Designing a nanobody against an XRE family transcriptional regulator

The surface that the nanobody covers is mainly a short helix and the loop that follows it, on an XRE family transcriptional regulator from Opitutaceae. The sequence shown may be just one domain of that protein.

Target sequence: MPIKKADLRREKICQEVIRLLQEEREQRALSMSEVAWRAGLSQQMVSYVERGLRMPTLDTLLRMADALEINLRKIIRKAEAAADQISVNETTNDS

Starting nanobody: QVQLQESGGGLVQAGGSLRLSCAASGNISDFTKMGWYRQAPGKEREFVAGIGDDNTFFADSVKGRFTISRDNAKNTVYLQMNSLKPEDTAVYYCAAFDREINRHYWGQGTQVTVSS

Backbone model:
Amino acid sequence: MPIKKADLRREKICQEVIRLLQEEREQRALSMSEVAWRAGLSQQMVSYVERGLRMPTLDTLLRMADALEINLRKIIRKAEAAADQISVNETTNDS
Amino acid sequence: QVQLQESGGGLVQAGGSLRLSCAASGNISDFTKMGWYRQAPGKEREFVAGIGDDNTFFADSVKGRFTISRDNAKNTVYLQMNSLKPEDTAVYYCAAFDREINRHYWGQGTQVTVSS
């Protein structure tokens, strides 16, 4: 039984969480260096996560959300909604 | 409950150096992070440098020219500013962030003026 759709959905959720966190950082006019300092992460880690070169752990996501003073739960909820919309659109387009 | 006292600002010619100090007192914990911000006339306050457990953080505009260090025995953080440029002219603020209670503390600021 192929599980490619479930794997794709989870990947899209993770990518959307990262995108939303980056958007929040930019809206607050915070540099990656400042977020890293607040979060207790290296600047390289923040950069790699935002560039999609590193999959963050939950701890890394919590640290970034705390540094931005936002609720990670709300970010994840938005990402799930977006990934479900994208998955539906991709299925329609492929058909 | 954290008090920050800055010193070391002044007037300096372009290319010169200054060393800022920030002494912290009060209820300081191992989770209190210290750093520097600055605000130039007519601009928003911006991050300059921060010090973590074993690494340092810098704004791109100051990398390679500024360094940051800490004397834990004195609860004091230092900003060494080298190769100063007129665009570094600003009020420099020491900042502390306590991640446990999500609280920010600010010093009064010290003026740095870099002449051409």
């Amino acid at each position: 039984m192929p599980i490619k759709k479930a794997d794709l959905r989870r990947e899209k959720i993770c990518q959307e969480v990262i995108r939303l966190l980056q958007e929040e950082r930019e809206q607050r006019a915070l540099s990656m260096s400042e977020v890293a300092w607040r979060a207790g992460l290296s600047q390289q880690m923040v950069s790699y996560v935002e560039r999609g070169l590193r999959m963050p752990t939950l701890d890394t996501l919590l640290r970034m959300a705390d540094a931005l003073e936002i609720n990670l739960r709300k970010i994840i909820r938005k990402a799930e909604a977006a990934a479900d919309q994208i998955s539906v659109n991709e299925t329609t387009n492929d058909s | 409950q954290v008090q920050l006292q800055e010193s070391g600002g002044g007037l300096v010619q372009a290319g010169g150096s200054l060393r800022l100090s920030c002494a912290a007192s009060g209820n300081i914990s191992d989770f209190t992070k210290m750093g520097w911000y600055r605000q130039a006339p007519g601009k928003e306050r911006e991050f300059v440098a921060g010090i973590g457990d074993d690494n340092t953080f810098f704004a791109d505009s100051v990398k390679g020219r500024f360094t940051i260090s800490r004397d834990n025995a004195k609860n004091t953080v230092y900003l060494q500013m080298n190769s100063l440029k007129p665009e570094d002219t600003a009020v420099y603020y020491c900042a502390a962030f306590d991640r446990e209670i999500n609280r920010h503390y600010w010093g009064q600021g010290t003026q740095v003026t870099v002449s051409s």

Nothing here is measured: the complexes are predicted, and each effect on binding is judged by computation from their interfaces. Numbering is sequential along each chain, not by an antibody scheme. Residues belong to the nanobody unless marked as the target's.

At the start, framework Y37 and F47 lie against target E34 and W37, with Y37 hydrogen-bonding to target E34. CDR1 and CDR2 meet the same helix, while CDR3 reaches target R38 and E69. Each variant is built on and compared with the working design, the best so far.

What does G50F/G52P/N55Y/F57I do in CDR2? G50 grazes target W37, G52 has no steady contact, N55 brushes target L41 and S42, and F57 rests on target A36 and W37.

Prediction: The calculation strongly disfavors it and finds no reliable binding pose. Crowding at 50, a stiffer loop or the lost ring at 57 could each contribute.

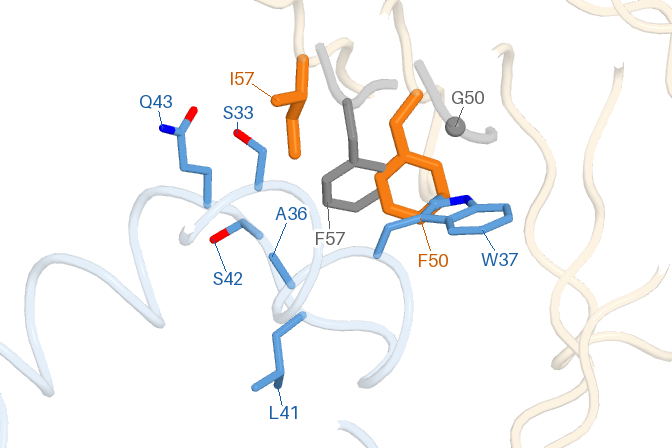
F57I and G50F near target A36 and W37, with old side chains in gray, new ones in orange and target residues in blue. Only one of the repeated predictions is pictured each time, with dashes for its possible hydrogen bonds; the text counts only contacts that most of the models share.

What about M34Y in CDR1, where methionine only skims target W37?

Prediction: It is disfavored. Y34 hydrogen-bonds to target W37 through its backbone, which does not explain the decline.

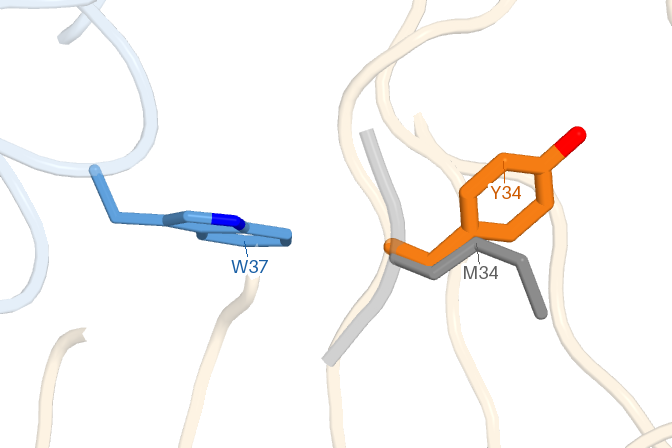
M34Y beside target W37.

How does G50T fare, adding a small branched side chain where glycine grazes target W37?

Prediction: It is strongly disfavored, with no dependable pose. Glycine probably leaves room for the target's bulky indole ring, or allows a backbone shape that threonine resists.

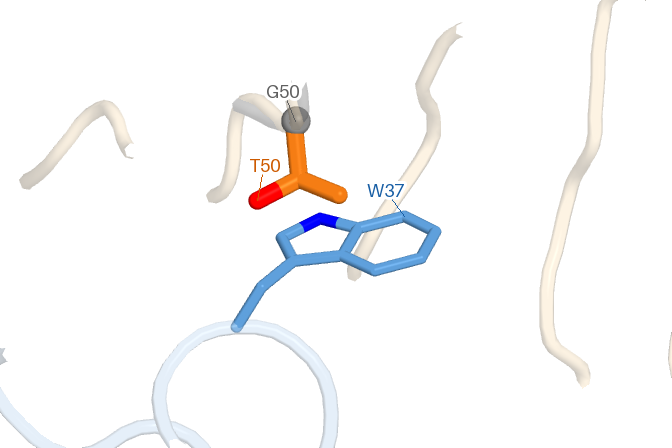
G50T laid onto the earlier design's pose, beside target W37.

What follows from K33Q/F57Y/F58Y? K33 in CDR1 lies against target W37, F57 covers target A36 and W37, and the backbone of F58 bonds to target S33.

Prediction: The calculation favors this variant, which becomes the working design. The earlier contacts persist, while Q33 adds a hydrogen bond to the backbone of target W37 and Y57 to that of target L41. N55 also settles against target S42, and R99 against target R38. Adding polar bonds without sacrificing packing plausibly helps, though no single mutation can be credited.

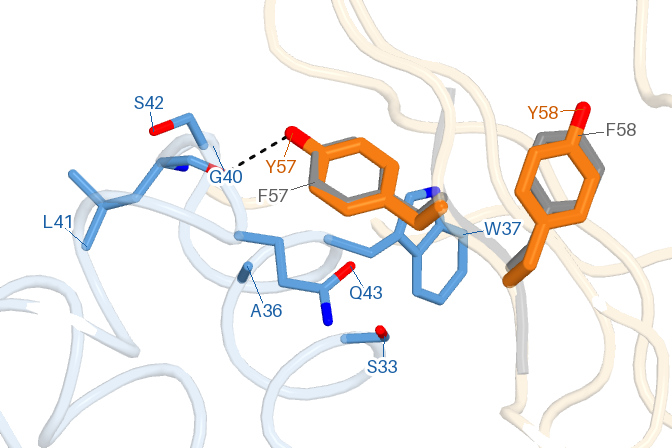
F57Y and F58Y with target S33, A36, W37 and L41.

What does M34Y do in this background, where the backbone of M34 already bonds to target W37?

Prediction: Here it is favored and carried forward. Y34 keeps that bond, the backbone of I51 bonds to target W37, Y57 reaches target S42 and N102 meets target E69, while Y58 loses its bond to target S33. The benefit seems indirect, perhaps a shift in how the loops sit, and it depends on the surrounding residues.

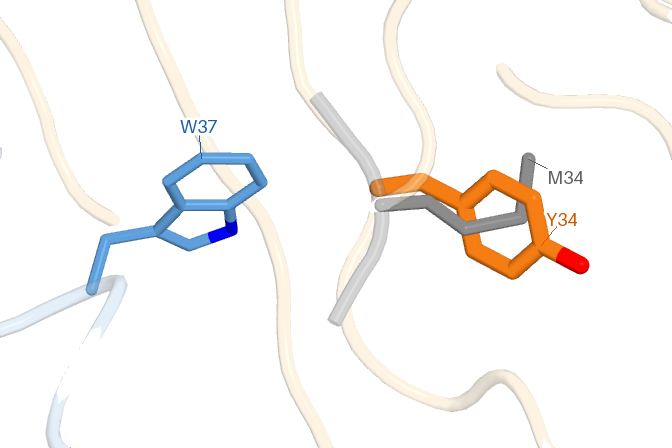
M34Y next to target W37.

How does S29R/G52L/H104I compare? S29 and G52 have no steady target contact, and H104 in CDR3 leans on target W37.

Prediction: The calculation sees little difference, so the working design stays. R29 finds no partner and L52 meets target G40, but I104 only brushes target R38 and R99 stops packing against it. Gains and losses may cancel.

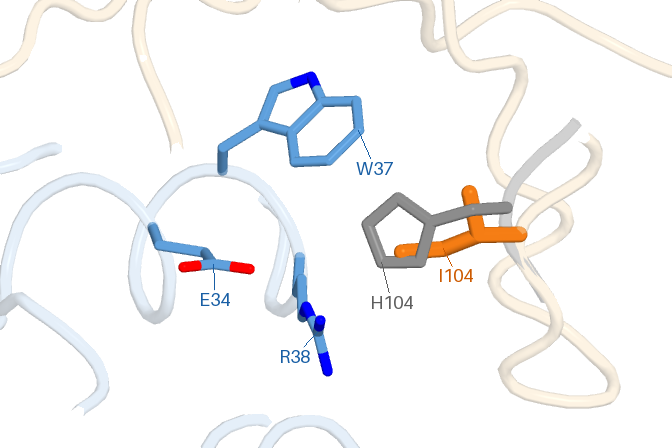
H104I near target W37 and R38.

And S29R/Q33N/Y34M/H104F? S29 has no steady partner, Q33 and Y34 hydrogen-bond with target W37, and Q33 and H104 rest against it.

Prediction: The result is about even, and nothing is adopted. N33 and M34 preserve the bonds, and F104 spans target W37 and R38. Y58 regains target S33 as N102 leaves target E69. The swaps may be tolerated because the hold on target W37 survives.

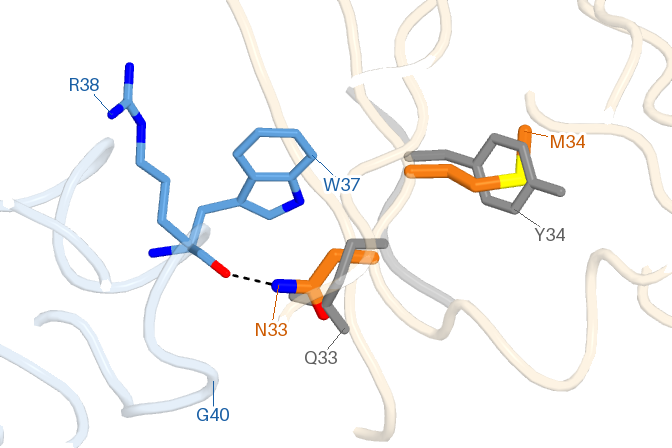
Q33N and Y34M near target W37 and R38.

What happens with G50R, a long, charged side chain where glycine lightly touches target W37?

Prediction: The calculation strongly disfavors it, and no convincing pose emerges. Since the very different threonine also fares badly, the likely problem is having a side chain here at all.

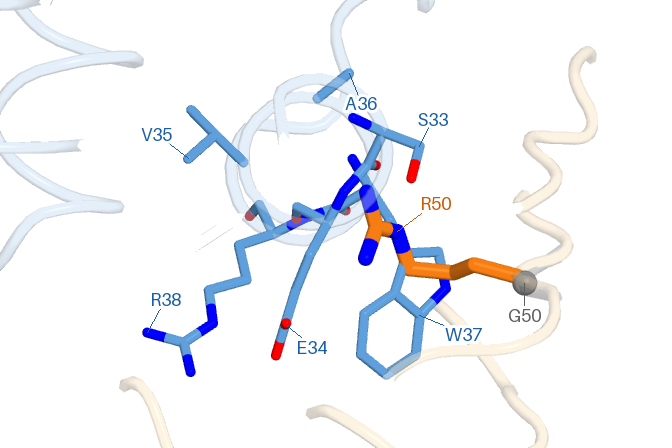
G50R laid onto the earlier design's pose, by target residues S33 through R38.

What does Y57S/Y58N/F97L/N102K change? Y57 covers target A36, W37, L41 and S42 and bonds to the target L41 backbone, while the Y58 backbone now bonds to target Q43. In CDR3, F97 rests on target W37 and R38, and N102 touches target E69 and bonds to the target D66 backbone.

Prediction: This variant is disfavored. N58 and L97 keep their predecessors' contacts, and K102 forms a salt bridge with target D66. S57 bonds to the target S33 backbone but gives up target A36, L41 and S42, and R99 slips off target R38 and A39. The lost packing may outweigh the new charge pair.

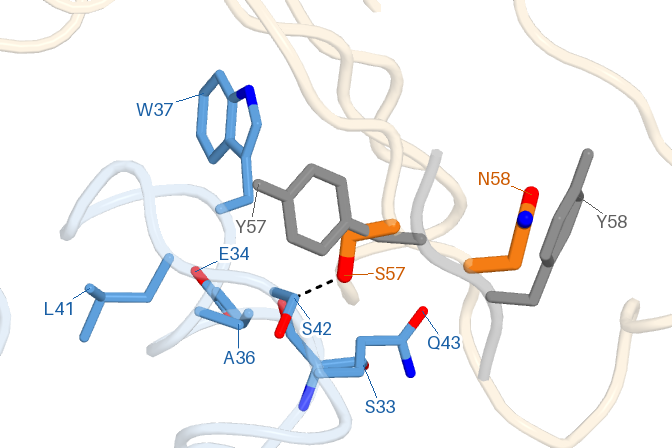
Y57S and Y58N with target S33, A36, W37, L41 and Q43.

How is N55W/F97V/R99K/N102E received? N55 touches target S42, F97 target W37 and R38, and N102 target D66 and E69. R99 lies along target R38, A39 and G40, near the like-charged target R63.

Prediction: It is heavily disfavored and yields no trustworthy pose. A glutamate near the acidic target D66 and E69 is one suspect among several.

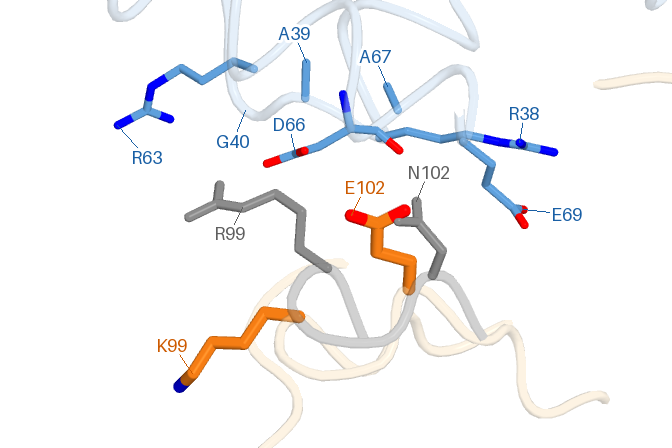
N102E and R99K laid onto the earlier design's pose, near target R38, R63, D66 and E69.

What of Y57H/Y58H/F97Y/R99G? Y57 bridges the target's helix and loop, Y58 bonds to target Q43, F97 sits on target W37 and R38, and R99 runs along target R38 to G40.

Prediction: The calculation disfavors it. H57 keeps the bond to target L41 but packs less against the loop, while H58 and Y97 retain the old contacts. G99 has no steady contact, so losing arginine's reach is a plausible cost.

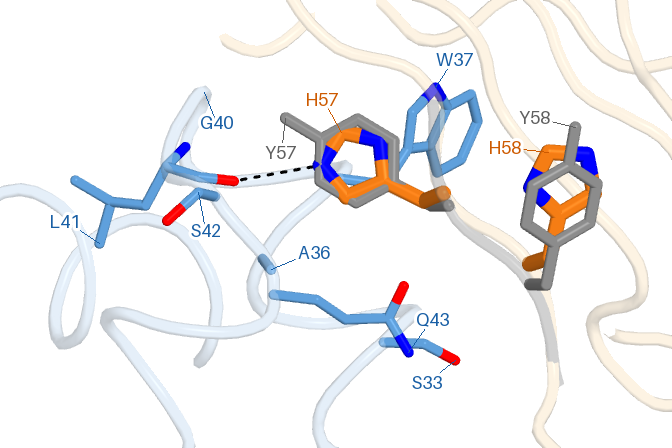
Y57H and Y58H with target A36, W37, L41 and Q43.

Where does Y58P/R99D/H104Y lead? The Y58 backbone bonds to target Q43, R99 lines target R38 to G40 near target R63, and H104 touches target W37.

Prediction: It is strongly disfavored. Y104 packs against target W37 and R38 and bonds to the latter, and the P58 backbone bonds to target S33 instead. D99 hardly reaches target R38. Reversing the charge should suit the nearby target arginines, but aspartate may be too short, and proline may strain CDR2.

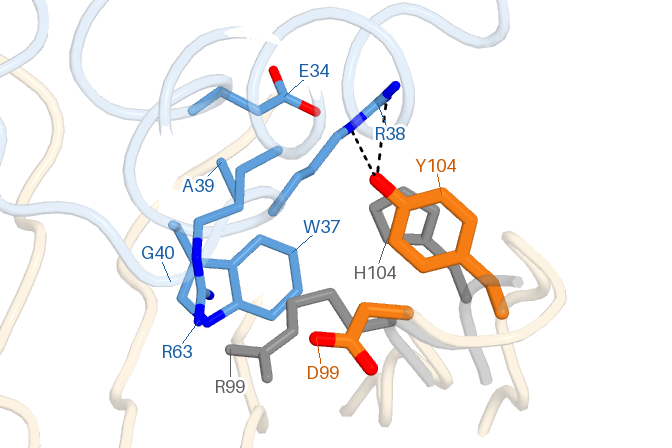
H104Y and R99D near target W37, R38 and R63.

What is the effect of I28L/F31I/F97L/H104I? I28 and F31 in CDR1 have no steady target contact, F97 lies on target W37 and R38, and H104 on target W37.

Prediction: The calculation favors it, and it becomes the working design. L97 and I104 keep those contacts, while L28 and I31 remain off the interface. R99 gains a bond to the target R38 backbone, though I51 loses its bond to target W37 and N102 leaves target E69. Aliphatic side chains may fit better around the indole, but the CDR1 changes could also matter.

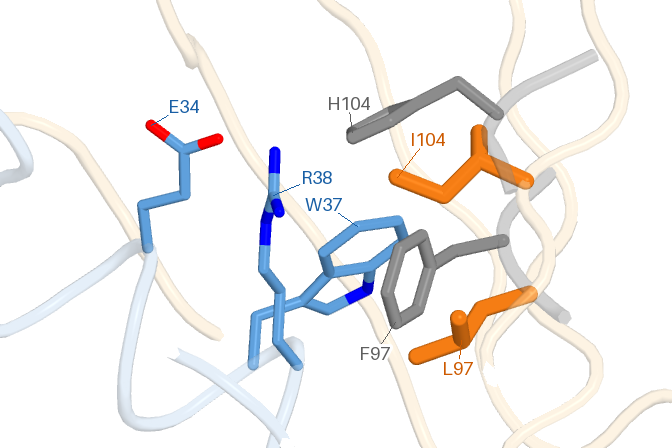
F97L and H104I against target W37 and R38.

How does L97Q/R99T/N102Y perform? L97 packs against target W37 and R38, R99 bonds to the backbone of target R38 and A39, and N102 to that of target D66.

Prediction: It is disfavored. Q97 bonds to the backbone of target W37 and R38, but T99 merely grazes target R38 and Y102 only rests on target D66. Y57 also stops packing against target L41. The new bonds apparently do not repay these losses.

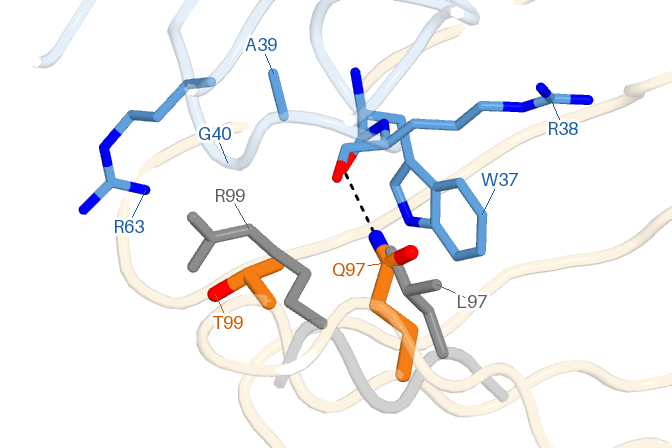
R99T and L97Q near target W37, R38 and A39.

What comes of G50F/Y58N/A59H/R99W? G50 skims target W37, A59 skims target S33, Y58 bonds to target Q43, and R99 to target R38 and A39.

Prediction: The calculation strongly disfavors it, leaving no credible pose. Replacing G50 may be enough to explain this, although the other mutations could contribute.

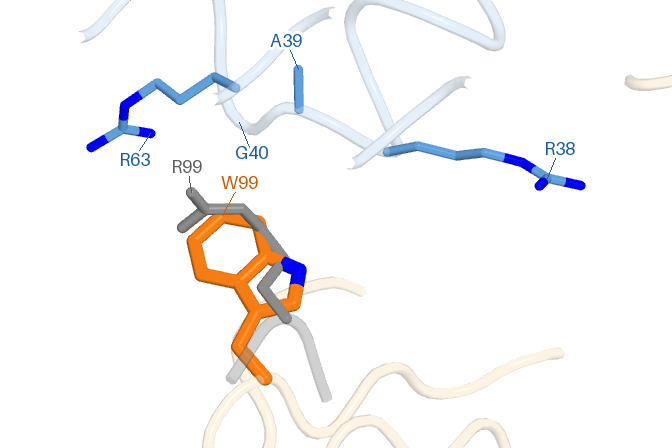
R99W laid onto the earlier design's pose, near target R38, A39 and R63.

What about Q33N/Y34S/I51M/R99W? Q33 and Y34 bond with target W37, I51 just brushes it, and R99 holds the backbone of target R38 and A39.

Prediction: This variant is strongly disfavored. N33, S34 and M51 preserve the old contacts. W99 lies on target A39 and G40 without arginine's bonds, N55 leaves target S42, and I104 leaves target W37. The bulky tryptophan or the small serine may unsettle the loops.

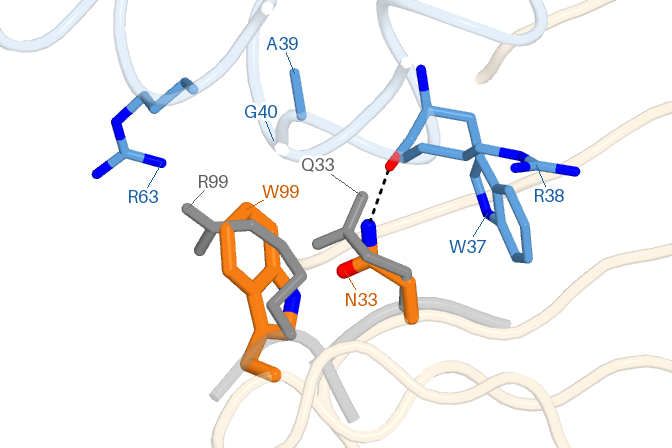
R99W and Q33N near target W37, A39 and G40.

What does L97Q do alone, where leucine packs against target W37 and R38?

Prediction: The calculation disfavors it. Q97 still packs there and bonds to the target R38 backbone, while Y58 switches from target Q43 to S33. The spot probably prefers a nonpolar side chain, as one hydrogen bond may not repay stripping water from an amide.

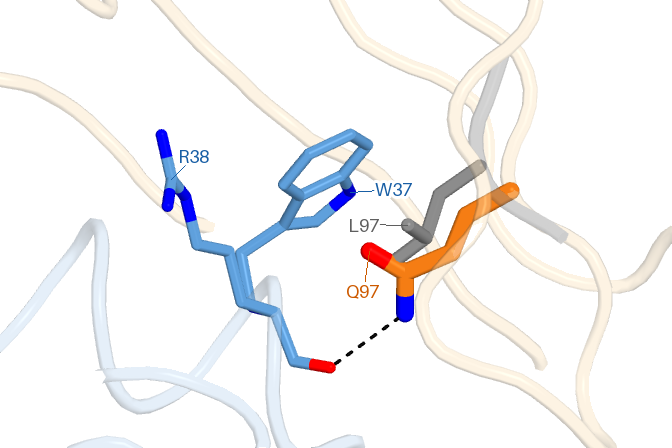
L97Q beside target W37 and R38.

How does G50A/I51L/Y57V/R99Q fare? G50 and I51 graze target W37, Y57 covers target A36, W37 and L41, and R99 bonds to target R38 and A39.

Prediction: It is sharply disfavored, with no reliable pose. Even a methyl group at 50 may be too much, but the changes at 57 and 99 cloud that reading.

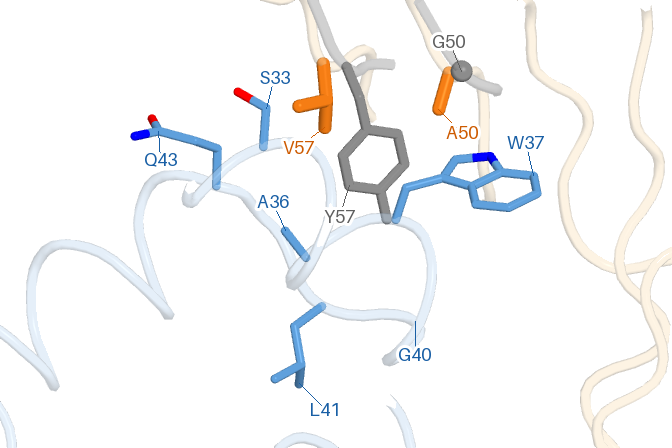
Y57V and G50A near target A36, W37 and L41.

What does I51L/Y57S/I104L bring? I51 brushes target W37, I104 rests on it, and Y57 covers target A36, W37 and L41, bonding to the target L41 backbone.

Prediction: The calculation disfavors it. L104 stays on target W37, the L51 backbone bonds to it, and N55 takes over the bond to target L41. However, S57 touches only target S33 and Q43, and R99 loses its bonds to the target backbone. Serine probably cannot replace the ring's packing.

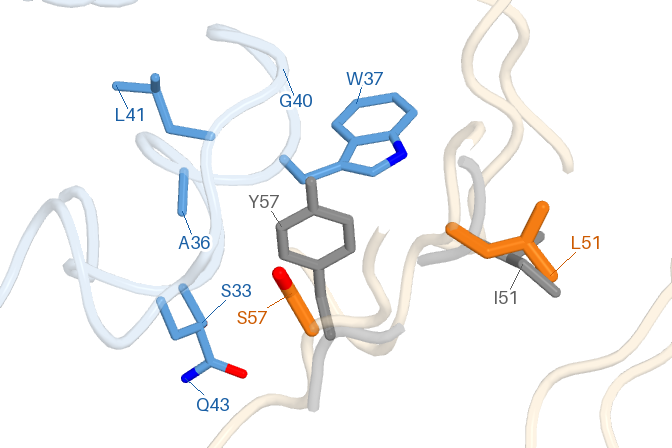
Y57S and I51L with target S33, W37, L41 and Q43.

The best design overall carries I28L/F31I/K33Q/M34Y/F57Y/F58Y/F97L/H104I. The calculation strongly favors it over the start and models its interface with confidence.

Final nanobody: QVQLQESGGGLVQAGGSLRLSCAASGNLSDITQYGWYRQAPGKEREFVAGIGDDNTYYADSVKGRFTISRDNAKNTVYLQMNSLKPEDTAVYYCAALDREINRIYWGQGTQVTVSS

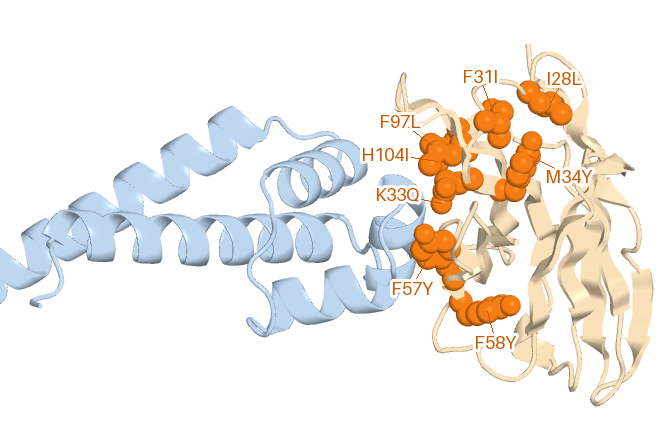
The whole final complex, with the target in pale blue, the nanobody in pale orange and side chains that differ from the start as orange spheres.

The predictions favor a binder that encloses target W37, here with Q33, Y37, F47, Y57, A95, L97 and I104. Framework Y37 also bonds to target E34, though neither it nor F47 is varied. The clearest preferences are glycine at 50 and nonpolar leucine over glutamine at 97, with larger side chains at 50 the main thing to avoid. Tyrosine at 34 helps only in the right background.

Around that core, the predictions favor polar groups that reach the target's backbone while preserving packing: an amide at 33, tyrosine at 57, arginine at 99 despite nearby target R63, and asparagine at 102. Small side chains at 57 and all replacements of R99 appear only in disfavored variants, although always alongside other mutations. An added hydrogen bond or salt bridge does not by itself guarantee better predicted binding.